The problem at this site on a thioesterase from Alphaproteobacteria is one of mixed chemistry. Its helices and loops present aromatic and aliphatic side chains, small residues that leave backbone exposed, and charges of both signs. An antibody Fv has to cover that surface while compensating the polar groups it takes out of water. All structures and binding outcomes here are computational estimates, and none has been measured.

Target sequence: MKNDPRRRELANYHWSAAMETRFADMDVNGHLNNVAIARFFEETRIRFNWALFAGALEGRPRFLVGHVAVDYLAEGRYPAPVTMAYALAEIGRSSFRSAKAMFQDGRCIALCDTVLVHRGESGAAPLPEALRERLEPLLLKG

Starting Fv: VH: QVQLVQSGAEVKKPGASVKVSCKASGYTFDDHELNWVRQAPGQGLEWMGEIDPEDGGTYYDEKFQGRVTMTRDTSISTAYMELSRLRSDDTAVYYCARGIVAKKYYRQYWGQGTTVTVSS VL: DIQMTQSPSFLSASVGDRVTITCRASQSISKLVAWYQQKPEKAPKRLIYKASKLSSGVPSRFSGSGSGTEFTLTISSLQPEDFATYYCQQTLLLPRTFGQGTKLEIK

A model of the two together, with the target as the first chain:
């Protein structure tokens, strides 16, 4: 994550959204707290899933979170908004790893990887082909 | 036979709101997302948003965020699009449509369009 | 948002001509593009989905191709009923953005 310079460039991501910060997102030192940052990344995943899946797939495939990693690179502040960014880092047989980033005032302040594992009736199952087709154009640029 | 029948033309003043209805028939209303698309005179198609009739979930284009509300009433198989704080550049034909993202075996259907005129 | 740029904006052609309309996406969208025909005062009609698949009831003179960022709609032998405005639309992500349109007129 943090050692890949492509991760710190907004232009390398395929989807982004601005999100407002709140006074309550700050810690006692006046910086966005780590829990708030993690909640922004979770919201990013939910909004991206809506943008990708709405109306596109038969049913709603089930996923479990297999792994989450967050790199905190710089301090963020209220009241400036954050720009959340989403791309794919890796697409496996039954899982994929998202590459997410948080920007404020043009600076990358945090990174997040999330592994989502597709679940069938008996455990992990191959990614549906319709979903794989939609994920492949979203691999991180560069 | 699948049909999407929209409410009639409306004339509004700037600052008002308009609510366009889209009544569906010939299919199970809850099984298919509905999209709203508008077209200003002499202009291209502009995607506005979509609603999932099963749970009422919506996704709007950011240019309409805060002014558009999409709802539905499943008991009468009807979707609604409300646009508030109207401006003259909201003058357009408003369409509802089913099946914008193609799924195998599902046809795409459009309403007849509803003309909304915003004039001072 | 994914931007869709069509060219040309305006095209004049004769019955029997072969015409090609191009659409470029601001990022890769694989084959997730649809093409529409719209006649005056009518709702749009989808011709092509997933870049190259013909919608039901669409004549075989219409074809689509492309992948990634560049897509084409081709009419192999233009008929009088084909004079209309044509739109591409990306279907990868919400919002489902349209191209600005190509007006095809008789010469």
């Amino acid at each position: 994550m943090k050692n890949d310079p492509r991760r710190r460039e907004l232009a390398n991501y395929h989807w982004s959204a601005a999100m407002e910060t709140r006074f309550a997102d700050m810690d006692v030192n006046g910086h966005l707290n780590n829990v708030a940052i993690a909640r922004f990344f979770e919201e990013t995943r939910i909004r991206f899933n809506w943008a990708l899946f709405a109306g596109a797939l038969e049913g709603r495939p089930r996923f479990l979170v297999g792994h989450v990693a967050v790199d905190y690179l710089a301090e963020g502040r209220y009241p400036a908004p954050v720009t959340m960014a989403y791309a794919l880092a890796e697409i496996g047989r039954s899982s994929f790893r998202s590459a997410k980033a948080m920007f404020q005032d043009g600076r990358c302040i945090a990174l997040c990887d999330t592994v989502l594992v597709h679940r069938g009736e008996s455990g992990a199952a191959p990614l549906p082909e319709a979903l794989r087709e939609r994920l492949e154009p979203l691999l991180l640029k560069g | 036979q699948v049909q999407l029948v929209q409410s009639g033309a409306e004339v509004k003043k700037p600052g008002a709101s308009v609510k366009v209805s889209c009544k569906a028939s010939g299919y199970t209303f809850d099984d298919h997302e509905l999209n709203w698309v508008r077209q200003a005179p002499g202009q291209g198609l502009e995607w506005m948003g979509e609603i999932d009739p099963e749970d009422g979930g919506t996704y709007y284009d950011e240019k309409f965020q805060g002014r558009v509300t999409m709802t539905r009433d499943t008991s009468i198989s009807t979707a609604y699009m409300e646009l508030s704080r109207l401006r003259s550049d909201d003058t357009a034909v408003y369409y509802c449509a089913r099946g914008i993202v193609a799924k195998k075996y599902y046809r795409q259907y459009w309403g007849q369009g509803t003309t909304v005129t915003v004039s001072s | 948002d994914i931007q869709m740029t069509q060219s040309p904006s305006f095209l004049s052609a004769s019955v029997g001509d072969r015409v090609t309309i191009t659409c470029r996406a601001s990022q890769s969208i694989s084959k997730l593009v649809a093409w529409y025909q719209q006649k005056p005062e009518k709702a749009p009609k989808r011709l092509i989905y997933k870049a190259s698949k013909l919608s039901s009831g669409v004549p075989s003179r219409f074809s689509g191709s492309g992948s990634g960022t560049e897509f084409t709609l081709t009419i192999s032998s233009l008929q009088p009923e084909d004079f209309a405005t044509y739109y591409c639309q990306q279907t990868l992500l919400l919002p489902r953005t349209f191209g600005q349109g190509t007006k095809l007129e008789i010469k």

Binder residues carry HC or LC for heavy or light chain, and residues without a prefix belong to the target. Numbering is sequential along each chain. Each mutant is made from, and compared with, the best design so far, called the template.

Given LC p.Leu92Gly, the mutant is expected to fall far short of the template in binding. LC Leu92, in CDR-L3, rests against Arg134, Pro137 and Leu138, and its backbone hydrogen-bonds to Arg134. The mutant cannot be placed reliably, so its contacts are unknown. Glycine removes the side chain and may also loosen the loop.

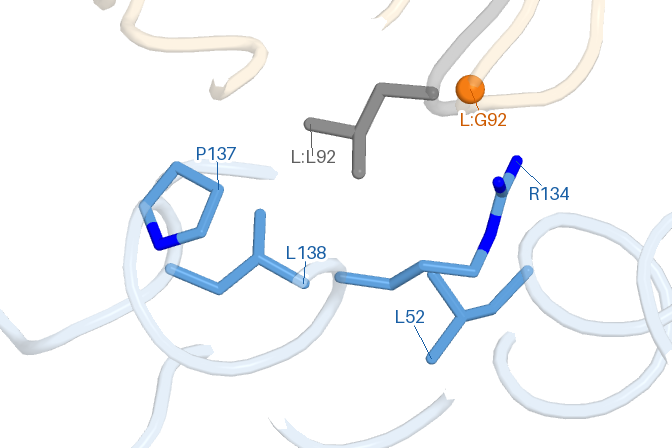
LC p.Leu92Gly is overlaid on the template pose, with the old residue gray, the new one orange, and target Leu52, Arg134, Pro137 and Leu138 blue. Dashes in these pictures mark polar contacts in a single prediction; some don't hold up in repeat predictions, and the text doesn't count them.

The short version for HC p.Lys103Asn with LC p.Gln27Tyr: likely worse binding. In the template, HC Lys103 of CDR-H3 lies against Gly55, while LC Gln27 of CDR-L1 touches and hydrogen-bonds to His14. Tyrosine may be too bulky to reproduce that arrangement, but the mutant's pose is uncertain and the two changes cannot be separated.

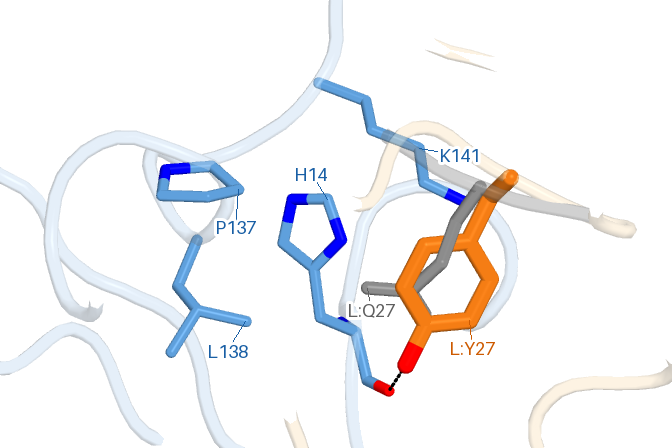
LC p.Gln27Tyr is shown with target His14, Pro137, Leu138 and Lys141.

LC p.Ser28Glu with LC p.Leu92Met, assessed against the target: a large predicted loss in affinity. LC Ser28 in CDR-L1 only grazes Pro137, whereas LC Leu92 is well engaged. No dependable pose emerges. A flexible, unbranched methionine may fill the leucine's space poorly, although the added charge could also be responsible.

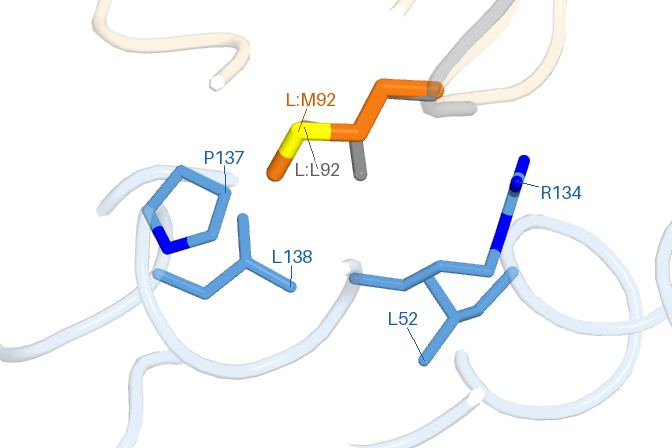
LC p.Leu92Met is overlaid on the template pose beside target Leu52, Arg134, Pro137 and Leu138.

Between the template and LC p.Leu32Phe, the better predicted binder is the mutant. Leucine at this CDR-L1 position contacts Arg134, and phenylalanine reaches both Glu133 and Arg134. The ring plausibly offers a broader surface to the carbon stems of these charged residues. This mutant becomes the template.

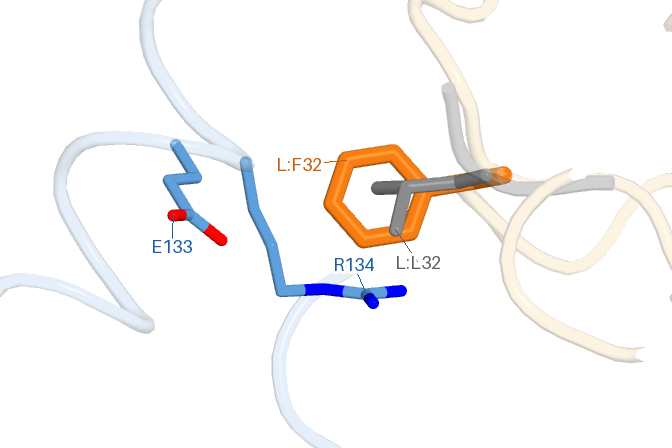
LC p.Leu32Phe is shown with target Glu133 and Arg134.

In the HC p.Lys103Glu mutant, the modelled interaction is roughly preserved. In the current template, the lysine runs along Gly55, Ala56 and Leu57 and hydrogen-bonds to the Leu57 backbone. Glutamate instead forms a salt bridge with Arg134, while HC Lys104 picks up contact with Gly55. One set of interactions appears to pay for the other, and the template stays.

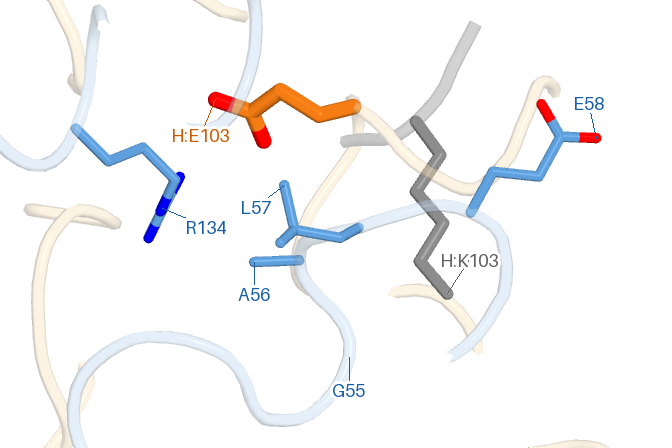
HC p.Lys103Glu is shown with target Gly55, Ala56, Leu57, Glu58 and Arg134.

Modelling suggests that LC p.Phe32Leu with LC p.Leu94Phe hinders recognition. The first change undoes a favorable substitution and gives up its packing against Glu133. In CDR-L3, LC Phe94 still meets Trp50 and Ala51 and adds Ala54, but lacks the leucine's backbone-to-backbone hydrogen bond with Ala51. Elsewhere, LC Lys50 pairs with Glu133 and LC Arg96 bonds to the Ala51 backbone, while HC Tyr59 loses Trp15 and Ala51 and HC Lys103 loses Ala56. The reversion alone could explain the decline, so the effect of LC Phe94 is unresolved.

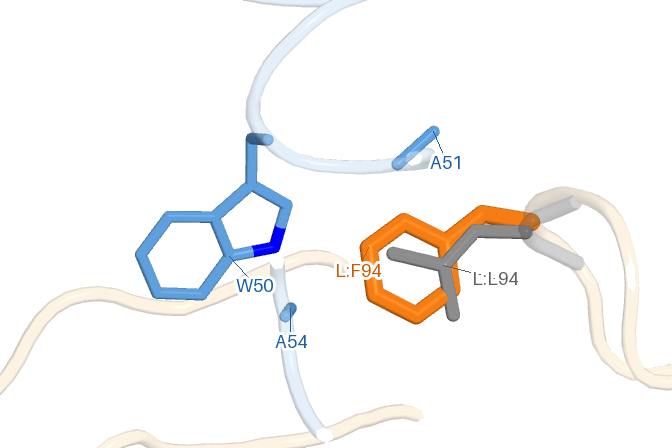
LC p.Leu94Phe is shown with target Trp50, Ala51 and Ala54.

Given HC p.Ala102Ser, the mutant is expected to bind about as well as the template. Neither residue keeps a steady hold on the target from this CDR-H3 position, so the added hydroxyl seems to have little to act on. Alanine stays.

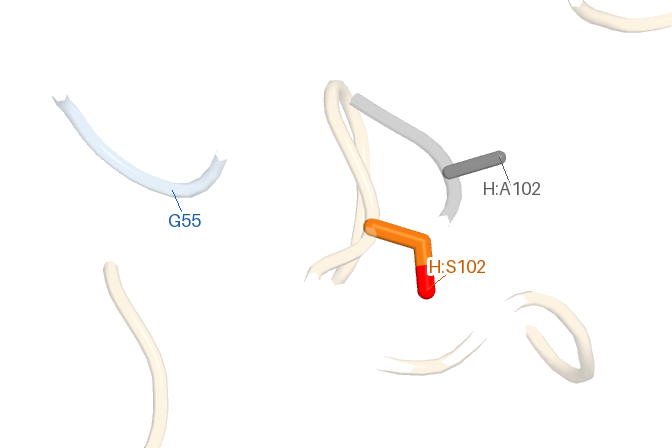
HC p.Ala102Ser is shown with target Gly55.

In brief, for HC p.Tyr106Lys: better predicted binding. The CDR-H3 tyrosine just brushes Glu58, and the lysine makes no persistent target contact, so the contacts do not explain the gain. Longer-range attraction to Glu58 is one possibility. The change is carried forward.

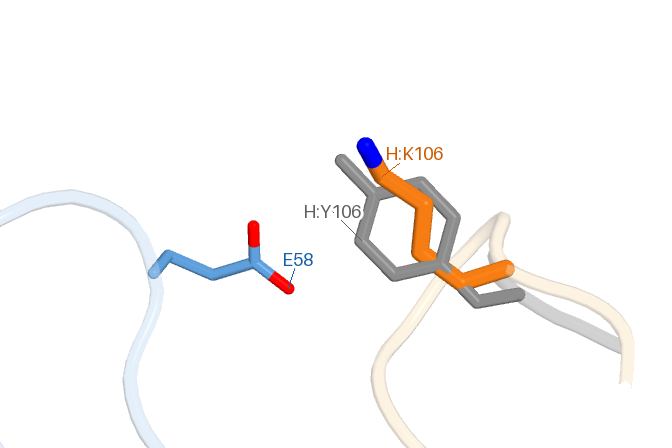
HC p.Tyr106Lys is shown with target Glu58.

HC p.Gly57Ser, set against the target: essentially no change in computed affinity. In CDR-H2, serine turns glycine's marginal contact with Trp50 into real packing. The added surface may be too small to matter, and the template keeps glycine.

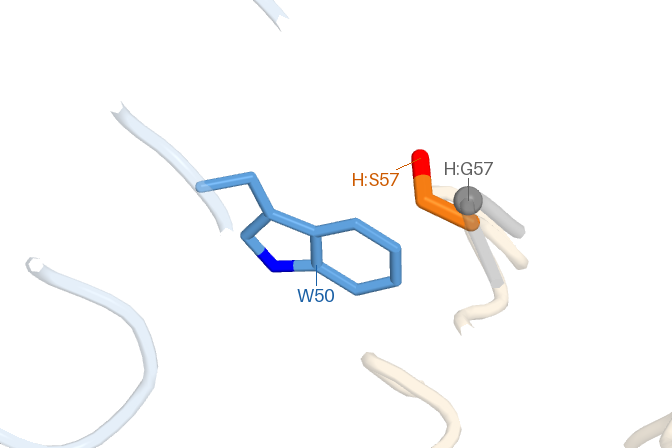
HC p.Gly57Ser is shown with target Trp50.

Of the template and the mutant carrying HC p.Val101Trp and LC p.Thr91Trp, the template is predicted to bind better. HC Val101 in CDR-H3 covers Gly55 and Ala56, but tryptophan reaches only Gly55. LC residue 91 in CDR-L3 bonds to Arg134 through its backbone with either side chain. HC Lys103 loses Ala56 and its bond to Leu57, and LC Lys50 replaces LC Lys31 as the salt-bridge partner of Glu133. Together, the large rings seem to disturb existing contacts without adding useful packing.

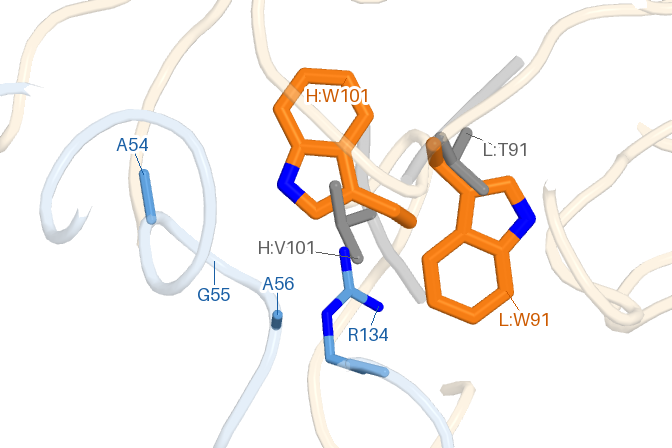
HC p.Val101Trp and LC p.Thr91Trp are shown with target Ala54, Gly55, Ala56 and Arg134.

With HC p.Lys103Asp, the computed interaction holds about level. Lysine's contacts with Gly55, Ala56 and the Leu57 backbone give way to a salt bridge between aspartate and Arg134. As with glutamate, the position apparently accepts a charge reversal because another partner is within reach. Lysine is retained.

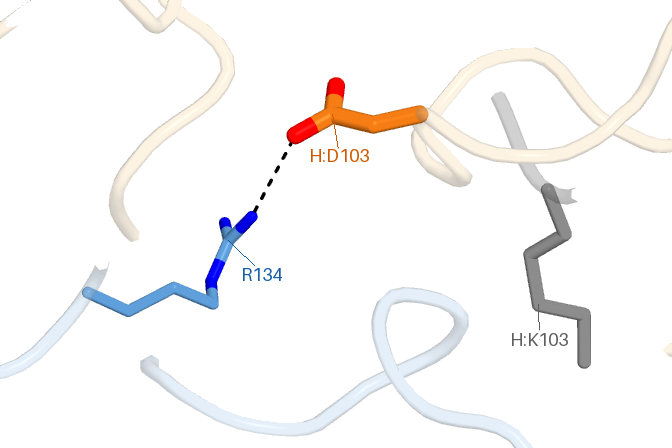
HC p.Lys103Asp is shown with target Arg134, with the template overlaid on the mutant's pose.

The model suggests that LC p.Leu92Val severely hinders recognition. Leucine here nestles against Leu52, Arg134 and Pro137. Valine keeps the backbone hydrogen bond to Arg134 but none of that packing. It is shorter and branches closer to the backbone, so this position probably needs leucine's reach and shape as well as its hydrophobicity. That reading also fits the glycine and methionine mutants.

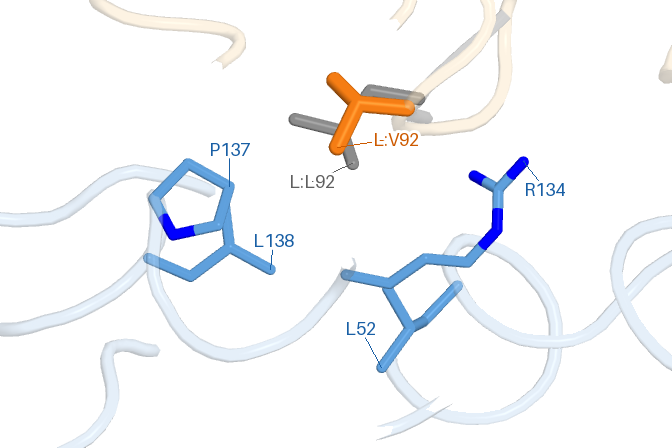
LC p.Leu92Val is shown with target Leu52, Arg134, Pro137 and Leu138.

Given HC p.Glu33Tyr and HC p.Asp55Met, the mutant is expected to surpass the template in binding. In CDR-H1, glutamate only skims Ala54 and Gly55, whereas tyrosine settles against both. In CDR-H2, HC residue 55 exchanges a faint contact with Trp50 for one with Arg60. HC Tyr59 loses Ala51, and HC Val101 and HC Lys103 lose Gly55. A ring lying over small residues is a plausible source of the gain, though removing two negative charges may also matter and neither change is tested alone. Both enter the template.

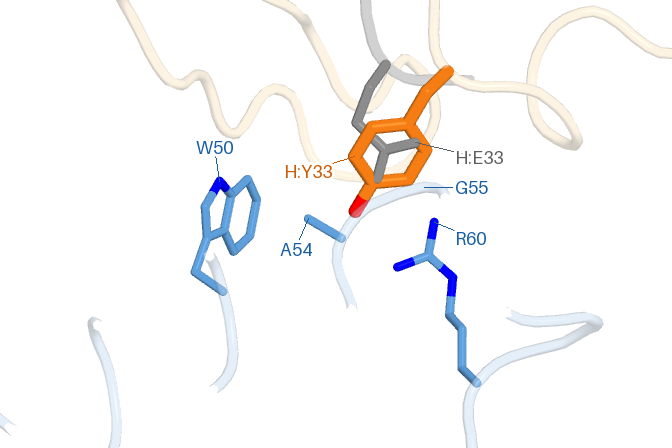
HC p.Glu33Tyr is shown with target Trp50, Ala54, Gly55 and Arg60.

The short version for HC p.Tyr59Ile with LC p.Leu93Ser: much worse predicted binding. Isoleucine in CDR-H2 keeps the tyrosine's contact with Trp50 and adds Arg47, and HC Asp52 also meets Trp50. In CDR-L3, however, serine gives up leucine's hold on Ala51 and Leu52 and scarcely reaches Arg134. LC Leu92 loses Leu52, HC Tyr33 loses Gly55 and HC Val101 loses Ala56. Lost hydrophobic packing around LC residue 93 is a reasonable explanation, but the HC change may contribute.

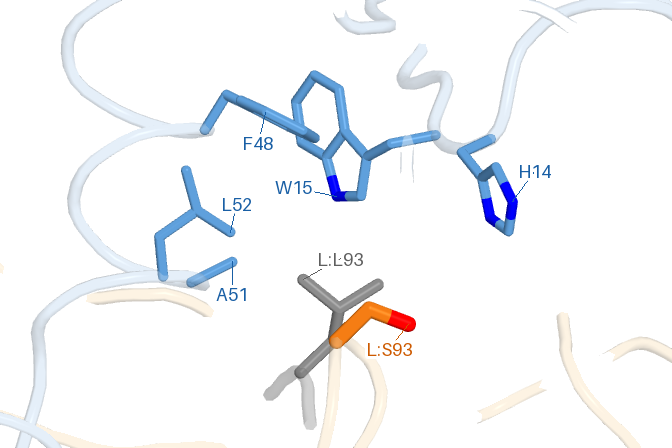
LC p.Leu93Ser is shown with target His14, Trp15, Phe48, Ala51 and Leu52.

LC p.Arg96Tyr, evaluated against the target: a predicted gain in affinity. This CDR-L3 arginine hydrogen-bonds to the Ala54 backbone but holds its positive charge near Arg134. Tyrosine only lightly touches Ala51, Ala56 and Arg134, so relief of repulsion probably outweighs the lost bond. New contacts elsewhere may help too: the HC Asp30 backbone bonds to Arg60, HC Glu50 bonds to Trp50, and HC Asp52 leans on Trp50. The change is kept.

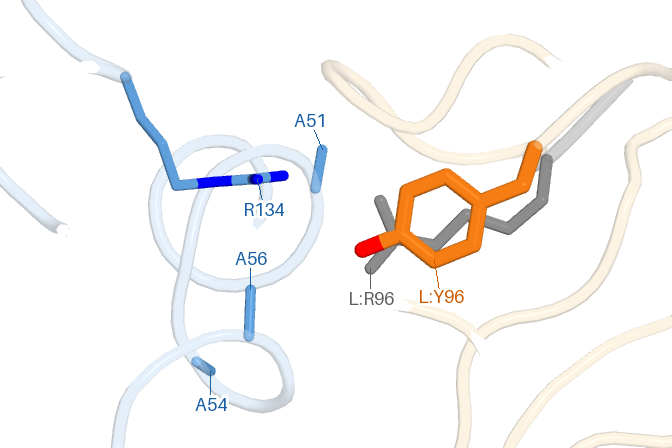
LC p.Arg96Tyr is shown with target Ala51, Ala54, Ala56 and Arg134.

The best design of the series carries HC p.Glu33Tyr, HC p.Asp55Met, HC p.Tyr106Lys, LC p.Leu32Phe and LC p.Arg96Tyr. It is predicted to bind far better than the starting Fv, and its interface is modelled with confidence.

Final Fv: VH: QVQLVQSGAEVKKPGASVKVSCKASGYTFDDHYLNWVRQAPGQGLEWMGEIDPEMGGTYYDEKFQGRVTMTRDTSISTAYMELSRLRSDDTAVYYCARGIVAKKYKRQYWGQGTTVTVSS VL: DIQMTQSPSFLSASVGDRVTITCRASQSISKFVAWYQQKPEKAPKRLIYKASKLSSGVPSRFSGSGSGTEFTLTISSLQPEDFATYYCQQTLLLPYTFGQGTKLEIK

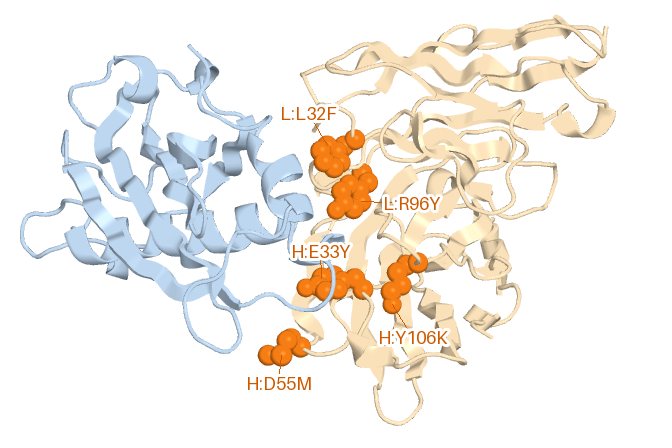
The final complex is shown with the target pale blue, the binder pale orange, and side chains that differ from the start as orange spheres.

Against this target, the predictions favor an interface built on the CDR-L3 leucines. LC Leu92 fits against Leu52, Arg134 and Pro137, LC Leu93 against Ala51, Leu52 and Leu138, and LC Leu94 against Trp50 and Ala51. The case for leucine is firmest at LC residue 92, the only one of these changed alone. Backbone hydrogen bonds from LC Thr91 and LC Leu92 to Arg134, and from LC Leu94 to Ala51, accompany this packing. Near Arg134, the preferred side chains are an aromatic ring at LC residue 32 and a neutral tyrosine at LC residue 96.

On the HC side, the favored design lays HC Tyr33 over Trp50, Ala54 and Gly55, sets HC Glu50 and HC Tyr59 against Trp50, and pairs HC Asp52 and HC Glu54 with Arg60. HC residue 103 accepts lysine or either acid, and HC residue 106 does better with lysine than tyrosine for reasons that remain unclear. The predictions argue against shortening LC Leu92 or placing a positive charge beside Arg134 at LC residue 96. On the weaker evidence of paired changes, they also discourage a small polar residue at LC position 93 and tryptophans at HC position 101 and LC position 91.